The target is ferredoxin from Pseudomonadota.

Target sequence: MFVILTSKPGQYRTQPNADIALCEAWDYHFCGRLLAHFAVGELLRETKVQVIEEGPGGTTNRVPSKFLERFDSLEQARQELQHLCQFGALDATLTAAPLPAPSAA

Starting nanobody, numbered sequentially along the chain: EVQLLESGGGEVQPGGSLRLSCAASGFTVSDSTLSWYRQAPGKQREWVSEIDTKGRTLYAESVKGRFTISRDNAKNTLYLQMSSLRAEDTAVYYCAKESWGGGLLLFYHWGQGTLVTVKP

A model of the two together, with the target as the first chain:
Amino acid sequence: MFVILTSKPGQYRTQPNADIALCEAWDYHFCGRLLAHFAVGELLRETKVQVIEEGPGGTTNRVPSKFLERFDSLEQARQELQHLCQFGALDATLTAAPLPAPSAA
Amino acid sequence: EVQLLESGGGEVQPGGSLRLSCAASGFTVSDSTLSWYRQAPGKQREWVSEIDTKGRTLYAESVKGRFTISRDNAKNTLYLQMSSLRAEDTAVYYCAKESWGGGLLLFYHWGQGTLVTVKP
Repeated sequence: MFVILTSKPGQYRTQPNADIALCEAWDYHFCGRLLAHFAVGELLRETKVQVIEEGPGGTTNRVPSKFLERFDSLEQARQELQHLCQFGALDATLTAAPLPAPSAA
Repeated sequence: EVQLLESGGGEVQPGGSLRLSCAASGFTVSDSTLSWYRQAPGKQREWVSEIDTKGRTLYAESVKGRFTISRDNAKNTLYLQMSSLRAEDTAVYYCAKESWGGGLLLFYHWGQGTLVTVKP
């Protein structure tokens, strides 16, 4: 099963861990700005991912992986992301990004 | 049903000011990330400003210091206060509601737009 870890630059980041084998990552640009970052990975076992709120006073939430949308294949996960580029005349693109460094935990 | 209705556009001299409003229905403005976008004739739609659910604001570099985004939760309305207007600010201005559906589908709800014309 594959999952997508979403981060929104300036608001929050979703930190990968050893229970998710990262496969690919994407930067999503929408109407002239970087709107989101997606990391796609294989869920090796049920886990909790850290969602870290950026900025002063930001909190960390631990989200059980059972609440993540799941895909049967990497291709199905990738196709889900590709729907984000189908906004008609609006400028929406995915650009390959480096995999984030895994957590030292 | 989510609906967004912009108003407050019009003609203004350079250096002038306008306040745009976006009346929202079908959702609570404080529960969503809301944005202003604009589209000048013959150009791509571009992001202008954003306010998130915690009230944090972001601005495109071209409008920083001149535009202020805000909301009034009691009136369920988003605002854009525009000051020091320039000819290059001439555009149709859209408010937008960002939504993330199940499976991380991103979609936007848009208003119909309001025209701002800065006359030389």

All structures and binding effects described here come from computation, and none has been measured.

## Glu98Met + Leu105Ile + Tyr108Trp

In the starting binder's CDR3 loop, Glu98 forms a salt bridge with target Lys8, Leu105 rests against target Glu80, and Tyr108 meets target Phe30 and Leu35. The triple mutant is predicted to be the weaker binder, so the start remains the current lead.

The mutant cannot be placed reliably on the target. Leaving Lys8 with one fewer acidic partner may contribute, but the three effects cannot be separated.

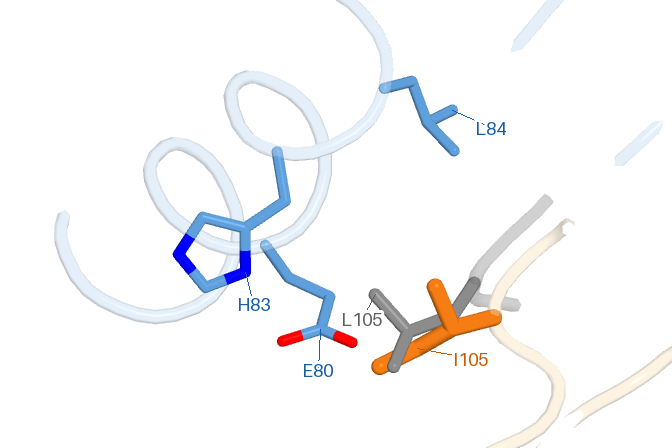
Leu105Ile is overlaid on the earlier pose near target Glu80, His83 and Leu84, with the old side chain gray, the new one orange and target residues blue. Each close-up shows one of several predicted models, with close polar atoms joined by dashes; the text goes by what most predictions agree on, which may be fewer bonds.

## Thr33Glu + Glu98Leu + Leu106Phe

Binder Thr33 grazes target Lys8 and Gln11, Glu98 pairs with that lysine, and Leu106 brushes target Leu35 and Leu84. I'd call this combination neutral for predicted binding, and it is not kept.

Leu98 gives up the salt bridge, but Glu33 makes its own to Lys8, which may compensate. Phe106 reaches target Tyr28, Leu35 and Ala36.

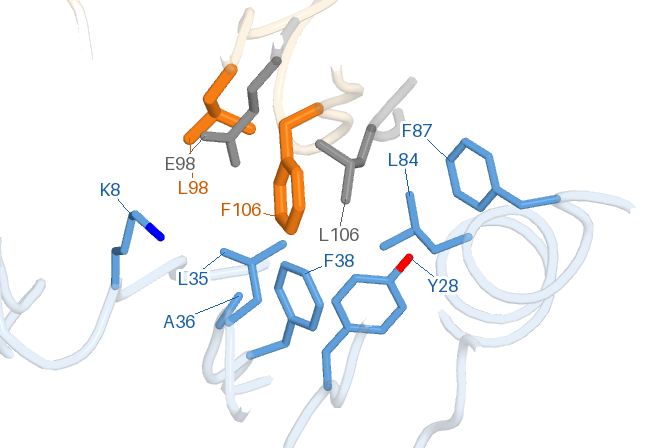
Leu106Phe and Glu98Leu are shown with target Lys8, Tyr28, Leu35 and Ala36.

## Leu104Met

Binder Leu104, in CDR3, leans on target Ile4. With methionine there, modelled binding moves neither up nor down, and leucine stays.

Met104 touches target Leu68 and makes a backbone hydrogen bond to target Thr6, apparently an even trade between similarly sized hydrophobic residues.

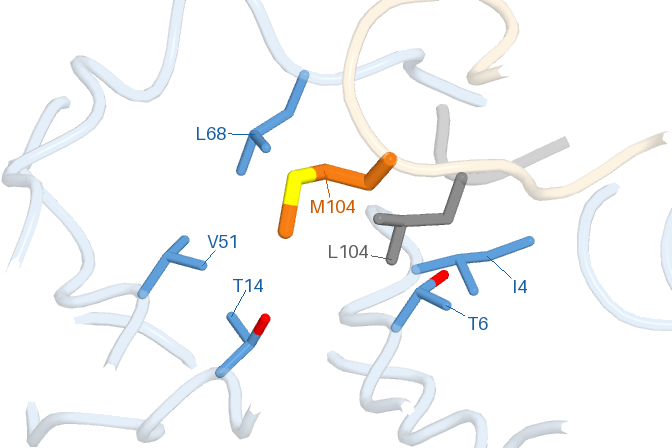
Leu104Met is shown near target Ile4, Thr6 and Leu68, with the old binder overlaid on the new pose.

## Leu105Pro

Binder Leu105 lies against the target's charged Glu80. When proline replaces it, predicted binding improves greatly, and this mutant becomes the current lead.

Pro105 nestles among target Tyr28, Leu35, Phe38 and Leu84. Nearby, binder Trp100 picks up target Lys8 and Leu35, and Leu104 gains Phe38, although Tyr108 leaves Leu35. Proline's compact ring probably suits this hydrophobic patch, and its restricted backbone may help hold the loop in shape.

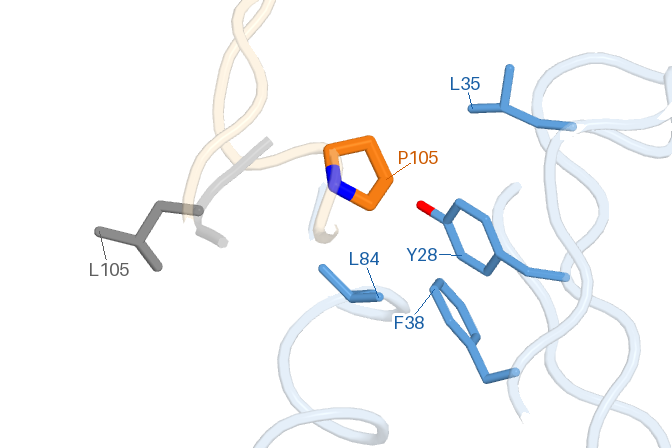
Leu105Pro is shown among target Tyr28, Leu35, Phe38 and Leu84, with the old binder overlaid on the new pose.

## Thr33Ser + Leu58Val + Gly103Ile

Binder Thr33 skims target Lys8 and Gln11, Leu58 skims target Pro9, Gly10 and Arg33, and Gly103 makes a backbone hydrogen bond to target Thr6. The model disfavors this mutant, so it is dropped.

Ser33 hydrogen-bonds to Gln11 and Ile103 meets target Ile4, Glu69 and Phe71, while Val58 has no lasting contact. Binder Trp100 and Pro105 both lose some packing, which may outweigh the gains.

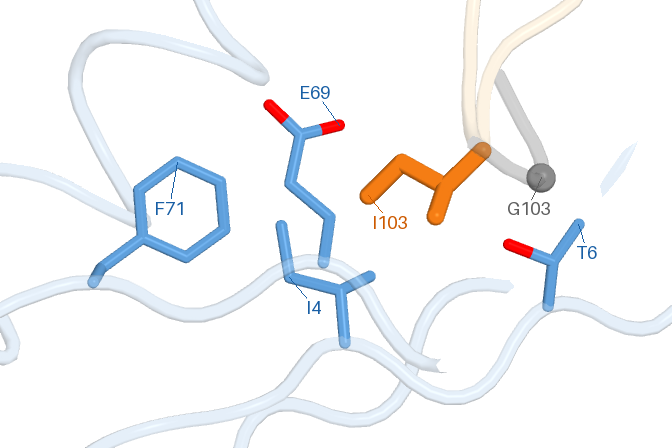
Gly103Ile is shown with target Ile4, Thr6, Glu69 and Phe71.

## Asp52Asn

In the binder's CDR2, Asp52 only just reaches target Gln11. The asparagine mutant is predicted to be the stronger binder and takes over as the current lead.

Asn52 both lies against Gln11 and hydrogen-bonds to it. Binder Arg56 adds a backbone hydrogen bond to the same glutamine, and packing extends to target Glu53 and Glu54. An amide can donate hydrogen bonds as well as accept them, and shedding a negative charge near those glutamates may also help.

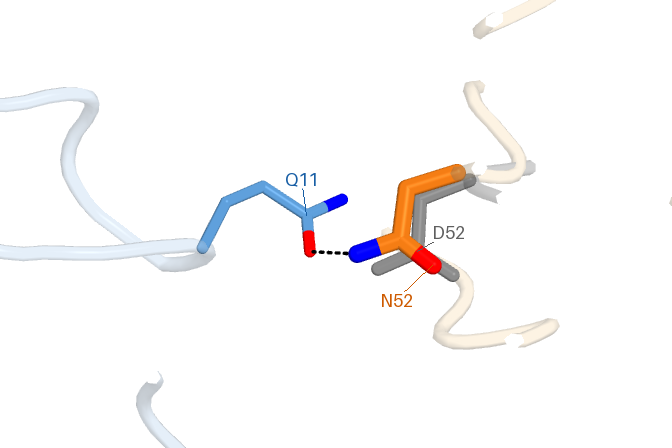
Asp52Asn is shown beside target Gln11.

## Gly103Trp + Phe107Leu + Tyr108Pro

Binder Gly103 holds target Thr6 through its backbone, Phe107 has no stable partner, and Tyr108 touches target Phe30 and Phe87. I'd call this set a winner for predicted binding, and all three mutations join the current lead.

Trp103 keeps the Thr6 bond, adds hydrogen bonds to target Glu69 and the Phe67 backbone, and spreads over target Thr6, Tyr12, Val51, Val63 and Glu69. Leu107 now covers Phe30 and Phe87, with Pro108 also on Phe30. Burying a large indole ring is a plausible benefit, though the credit cannot be divided here.

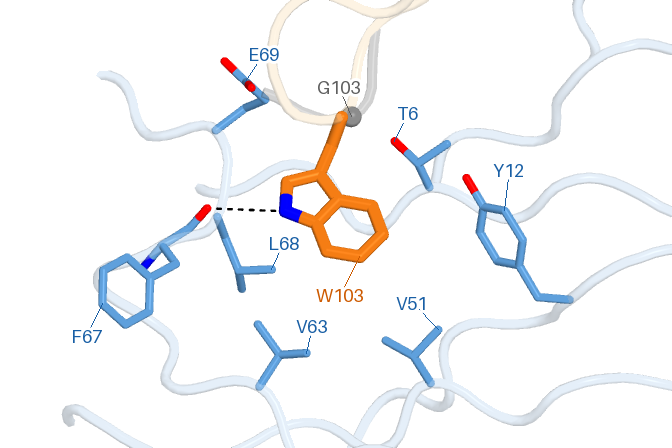
Gly103Trp is shown with target Thr6, Tyr12, Val51, Val63, Phe67 and Glu69.

## Pro108Gly

Binder Pro108 sits on target Phe30. With glycine in its place, modelled binding moves sharply downward, so proline stays.

Gly108 makes no consistent contact, and binder Trp103 shifts from target Tyr12 and Val51 toward Ile4, Phe71 and Glu80. A change five residues away suggests that flexible glycine lets the loop rearrange.

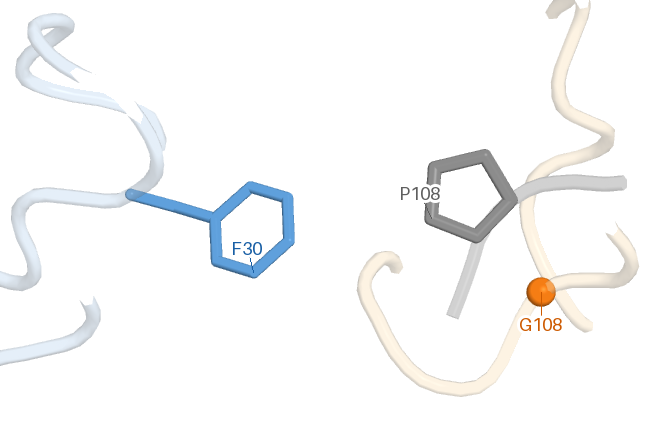
Pro108Gly is shown beside target Phe30.

## Pro105Tyr

Binder Pro105 contacts target Tyr28, Leu35, Phe38 and Leu84. When tyrosine is introduced, predicted binding declines steeply, and the mutant is set aside.

Tyr105 keeps Tyr28 and Leu35 but exchanges the other two for target Phe30. Binder Trp103 also loses its packing with target Thr6 and Tyr12 and its bond to Phe67. Like leucine before it, tyrosine seems unable to match proline's fit and backbone shape.

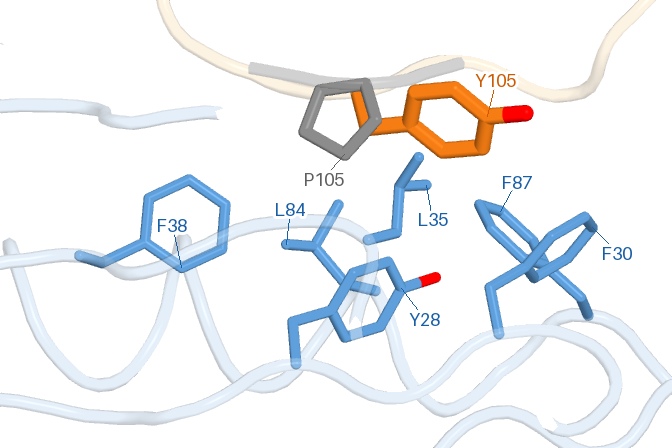
Pro105Tyr is shown among target Tyr28, Phe30, Leu35, Phe38 and Leu84.

## Lys54Gly + Trp103Gly + Leu107Phe

Binder Lys54 forms a salt bridge with target Glu53, Trp103 covers the patch around target Tyr12 and Val51, and Leu107 spans target Phe30 and Phe87. Binding is expected to suffer in this mutant, and the current lead stands.

The salt bridge disappears, Gly103 retains only its backbone bond to target Thr6, and Phe107 holds only Phe87. Any of these losses could contribute.

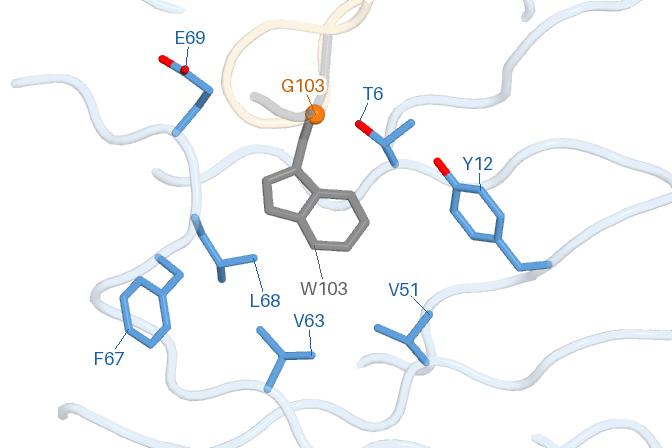
Trp103Gly is shown with target Thr6, Tyr12, Val51, Val63 and Glu69.

## Glu98Asp

Binder Glu98 pairs with target Lys8. The aspartate mutant, one carbon shorter, is computed to be the weaker binder and is not kept.

The salt bridge survives, but binder Arg56 and Leu58 no longer rest on target Gln11. Perhaps reaching the lysine with a shorter side chain pulls CDR2 out of position.

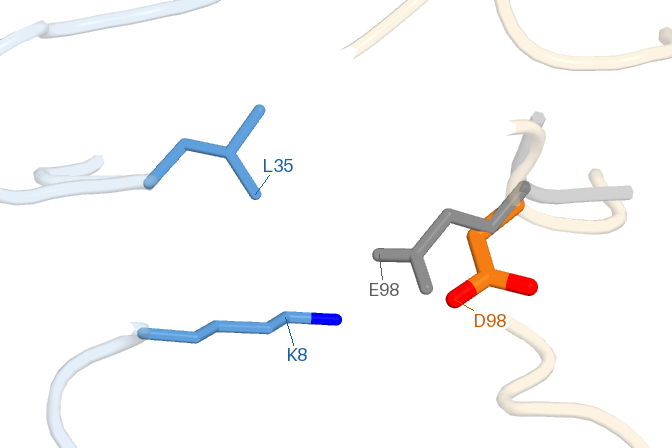
Glu98Asp is shown with target Lys8 and Leu35.

## Lys54Gly + Trp103Gly + Leu104Arg

Binder Lys54 pairs with target Glu53, Trp103 occupies the target's Tyr12 patch, and Leu104 touches target Phe38, Glu69 and Glu80. I'd call this trio a loser for predicted binding, leaving the current lead unchanged.

Arg104 forms salt bridges with both Glu69 and Glu80. However, the glycines give up their predecessors' side-chain contacts, and binder Asn52 lets go of target Gln11. The new charge pairs apparently cannot cover the cost.

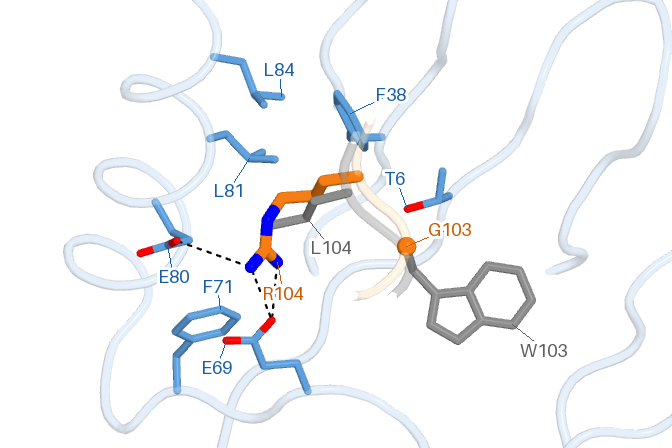
Trp103Gly and Leu104Arg are shown with target Thr6, Phe38, Glu69 and Glu80.

## Glu50Ala

Binder Glu50, in CDR2, forms salt bridges with target Lys8 and Arg33 and a hydrogen bond with Gln11. With alanine, modelled binding falls far below that of the current lead, so glutamate stays.

No dependable pose emerges for the mutant. The likely explanation is that a methyl group can replace none of those three polar interactions.

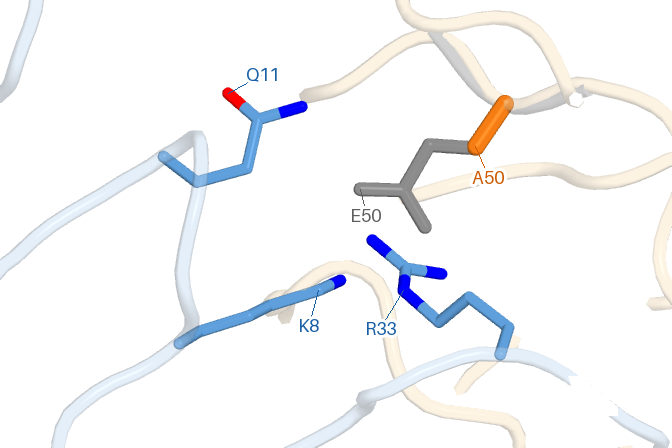
Glu50Ala is overlaid on the earlier pose beside target Lys8, Gln11 and Arg33.

## Trp100Gln

Binder Trp100 now lies against target Thr6. When glutamine replaces it, predicted binding declines, and the mutation is dropped.

Gln100 merely grazes target Lys8. Binder Glu50 loses its bridge to that lysine, and Arg56 loses target Gly10 and Gln11, so the bulky ring may help brace the neighboring polar network.

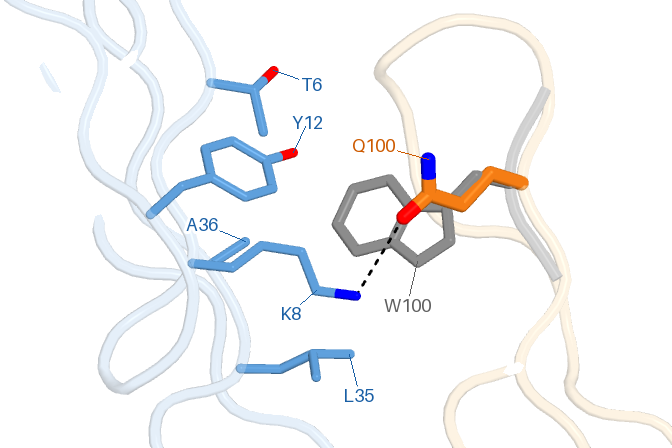
Trp100Gln is shown with target Thr6, Lys8, Tyr12 and Leu35.

## Asn52Val

Binder Asn52 touches and hydrogen-bonds to target Gln11. With valine, the interaction is predicted to be essentially unaffected, and asparagine is retained.

Val52 still touches Gln11, without the hydrogen bond. The earlier gain at this position may therefore owe more to packing, or to removing aspartate's charge, than to that bond.

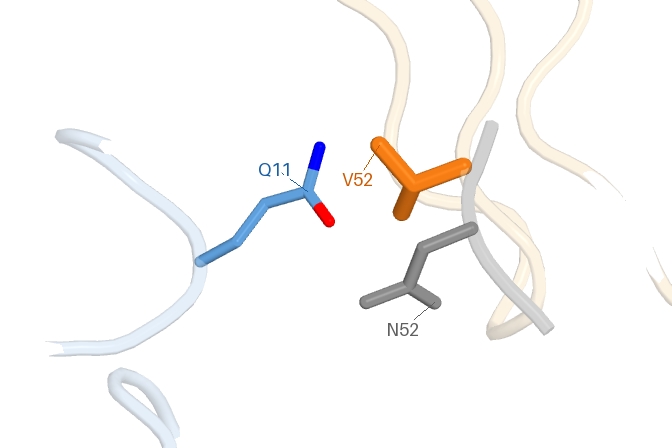
Asn52Val is shown beside target Gln11.

## Lys54Asn

Binder Lys54 lies along target Glu53 and pairs with its charge. The asparagine mutant is modelled as neither stronger nor weaker, so the current lead stands.

Asn54 has no persistent contact, and binder Glu50 and Asn52 lose their bonds to target Gln11, while Arg56 gains one to the backbone of target Glu54. The salt bridge seems dispensable, as charge pairs exposed to water often are.

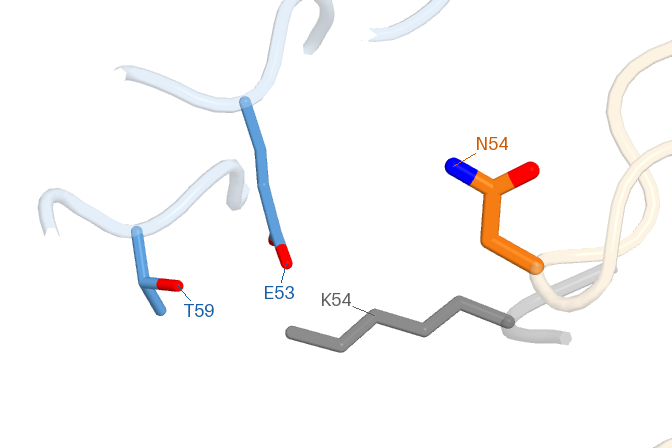
Lys54Asn is shown with target Glu53 and Thr59.

## Asn52Thr

Threonine now replaces binder Asn52, the hydrogen-bonding partner of target Gln11. I'd call it neutral for predicted binding, and it is not carried forward.

Like valine, Thr52 simply rests against Gln11. Three uncharged residues perform about equally, supporting the idea that aspartate's charge is unwelcome here.

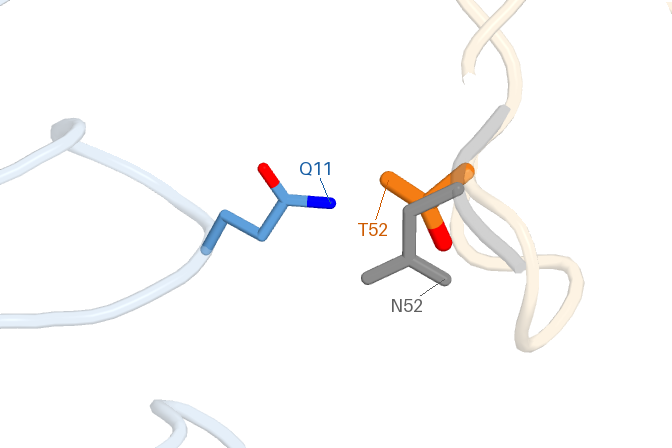
Asn52Thr is shown beside target Gln11.

## Leu107Phe

Binder Leu107 contacts target Phe30 and Phe87. With phenylalanine restored, computed binding moves steeply downward, so leucine stays.

Phe107 keeps Phe87 but trades Phe30 for target Leu90, suggesting that the flat ring fits poorly where branched leucine sits. The drop is larger than for the earlier triple mutant containing this mutation, a difference the contacts do not explain.

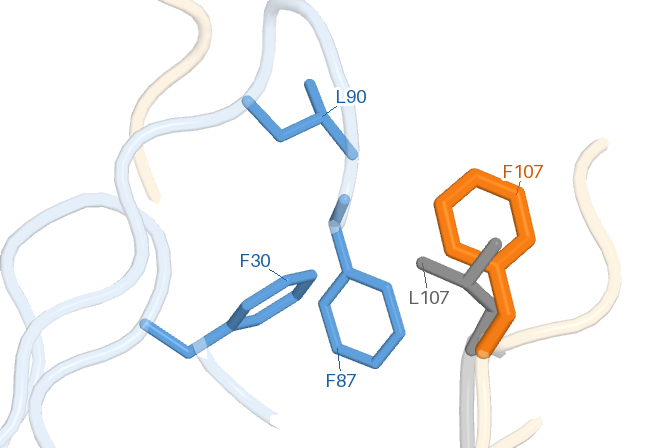
Leu107Phe is shown with target Phe30, Phe87 and Leu90.

## Glu98Tyr + Gly102Arg + Leu107Met

Binder Glu98 pairs with target Lys8, Gly102 brushes target Glu69, and Leu107 spans target Phe30 and Phe87. When all three change, predicted binding declines sharply, and the mutant is discarded.

Its pose is too uncertain to read contacts from. A lost salt bridge, crowding at position 102 and altered packing at 107 are all possible causes.

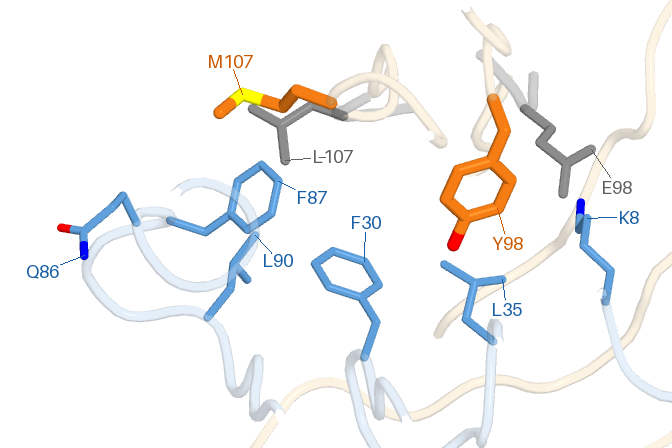
Leu107Met and Glu98Tyr are shown with target Lys8, Phe30, Leu35 and Phe87.

## The final design and what the target wants

The best design carries Asp52Asn + Gly103Trp + Leu105Pro + Phe107Leu + Tyr108Pro. It is predicted to bind far better than the start, with a confidently modelled interface.

Final sequence: EVQLLESGGGEVQPGGSLRLSCAASGFTVSDSTLSWYRQAPGKQREWVSEINTKGRTLYAESVKGRFTISRDNAKNTLYLQMSSLRAEDTAVYYCAKESWGGWLPLLPHWGQGTLVTVKP

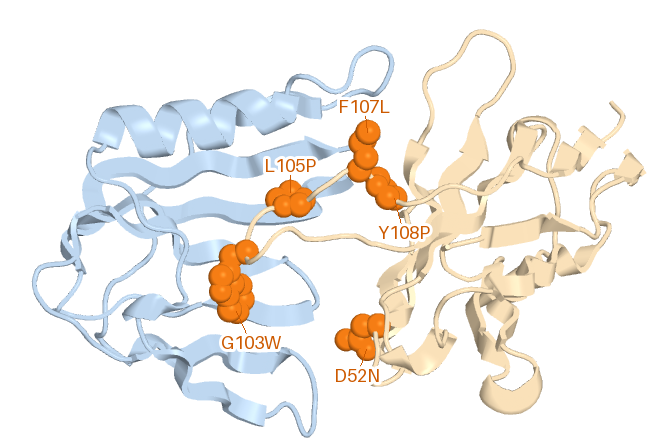
The final complex is shown with the target pale blue, the binder pale orange and side chains that differ from the start as orange spheres.

The predictions favor a closely fitted, hydrophobic CDR3. They prefer proline at 105 against target Tyr28, Leu35, Phe38 and Leu84, leucine at 107 across target Phe30 and Phe87, and proline at 108 on Phe30. Tryptophan at 103 appears to suit the target's Tyr12, Val51 and Val63 patch, though it is never tested alone. Binder framework residues Tyr37, Arg45, Trp47 and Trp110, also untested, add contacts with target Phe30, Cys31, Arg33 and Leu90.

Around target Lys8, Gln11 and Arg33, the predictions favor binder glutamates at 50 and 98, tryptophan at 100 and a smallish uncharged residue at 52. There is some freedom at 54, which accepts asparagine, and at 104, which accepts methionine.

The changes they discourage are removing the acid at 50, shortening it at 98, and placing aspartate at 52, glutamine at 100, aromatic rings at 105 or 107, or glycine at 108. New contacts alone are a poor guide, because several mutants gain them while losing others and are predicted to bind less well.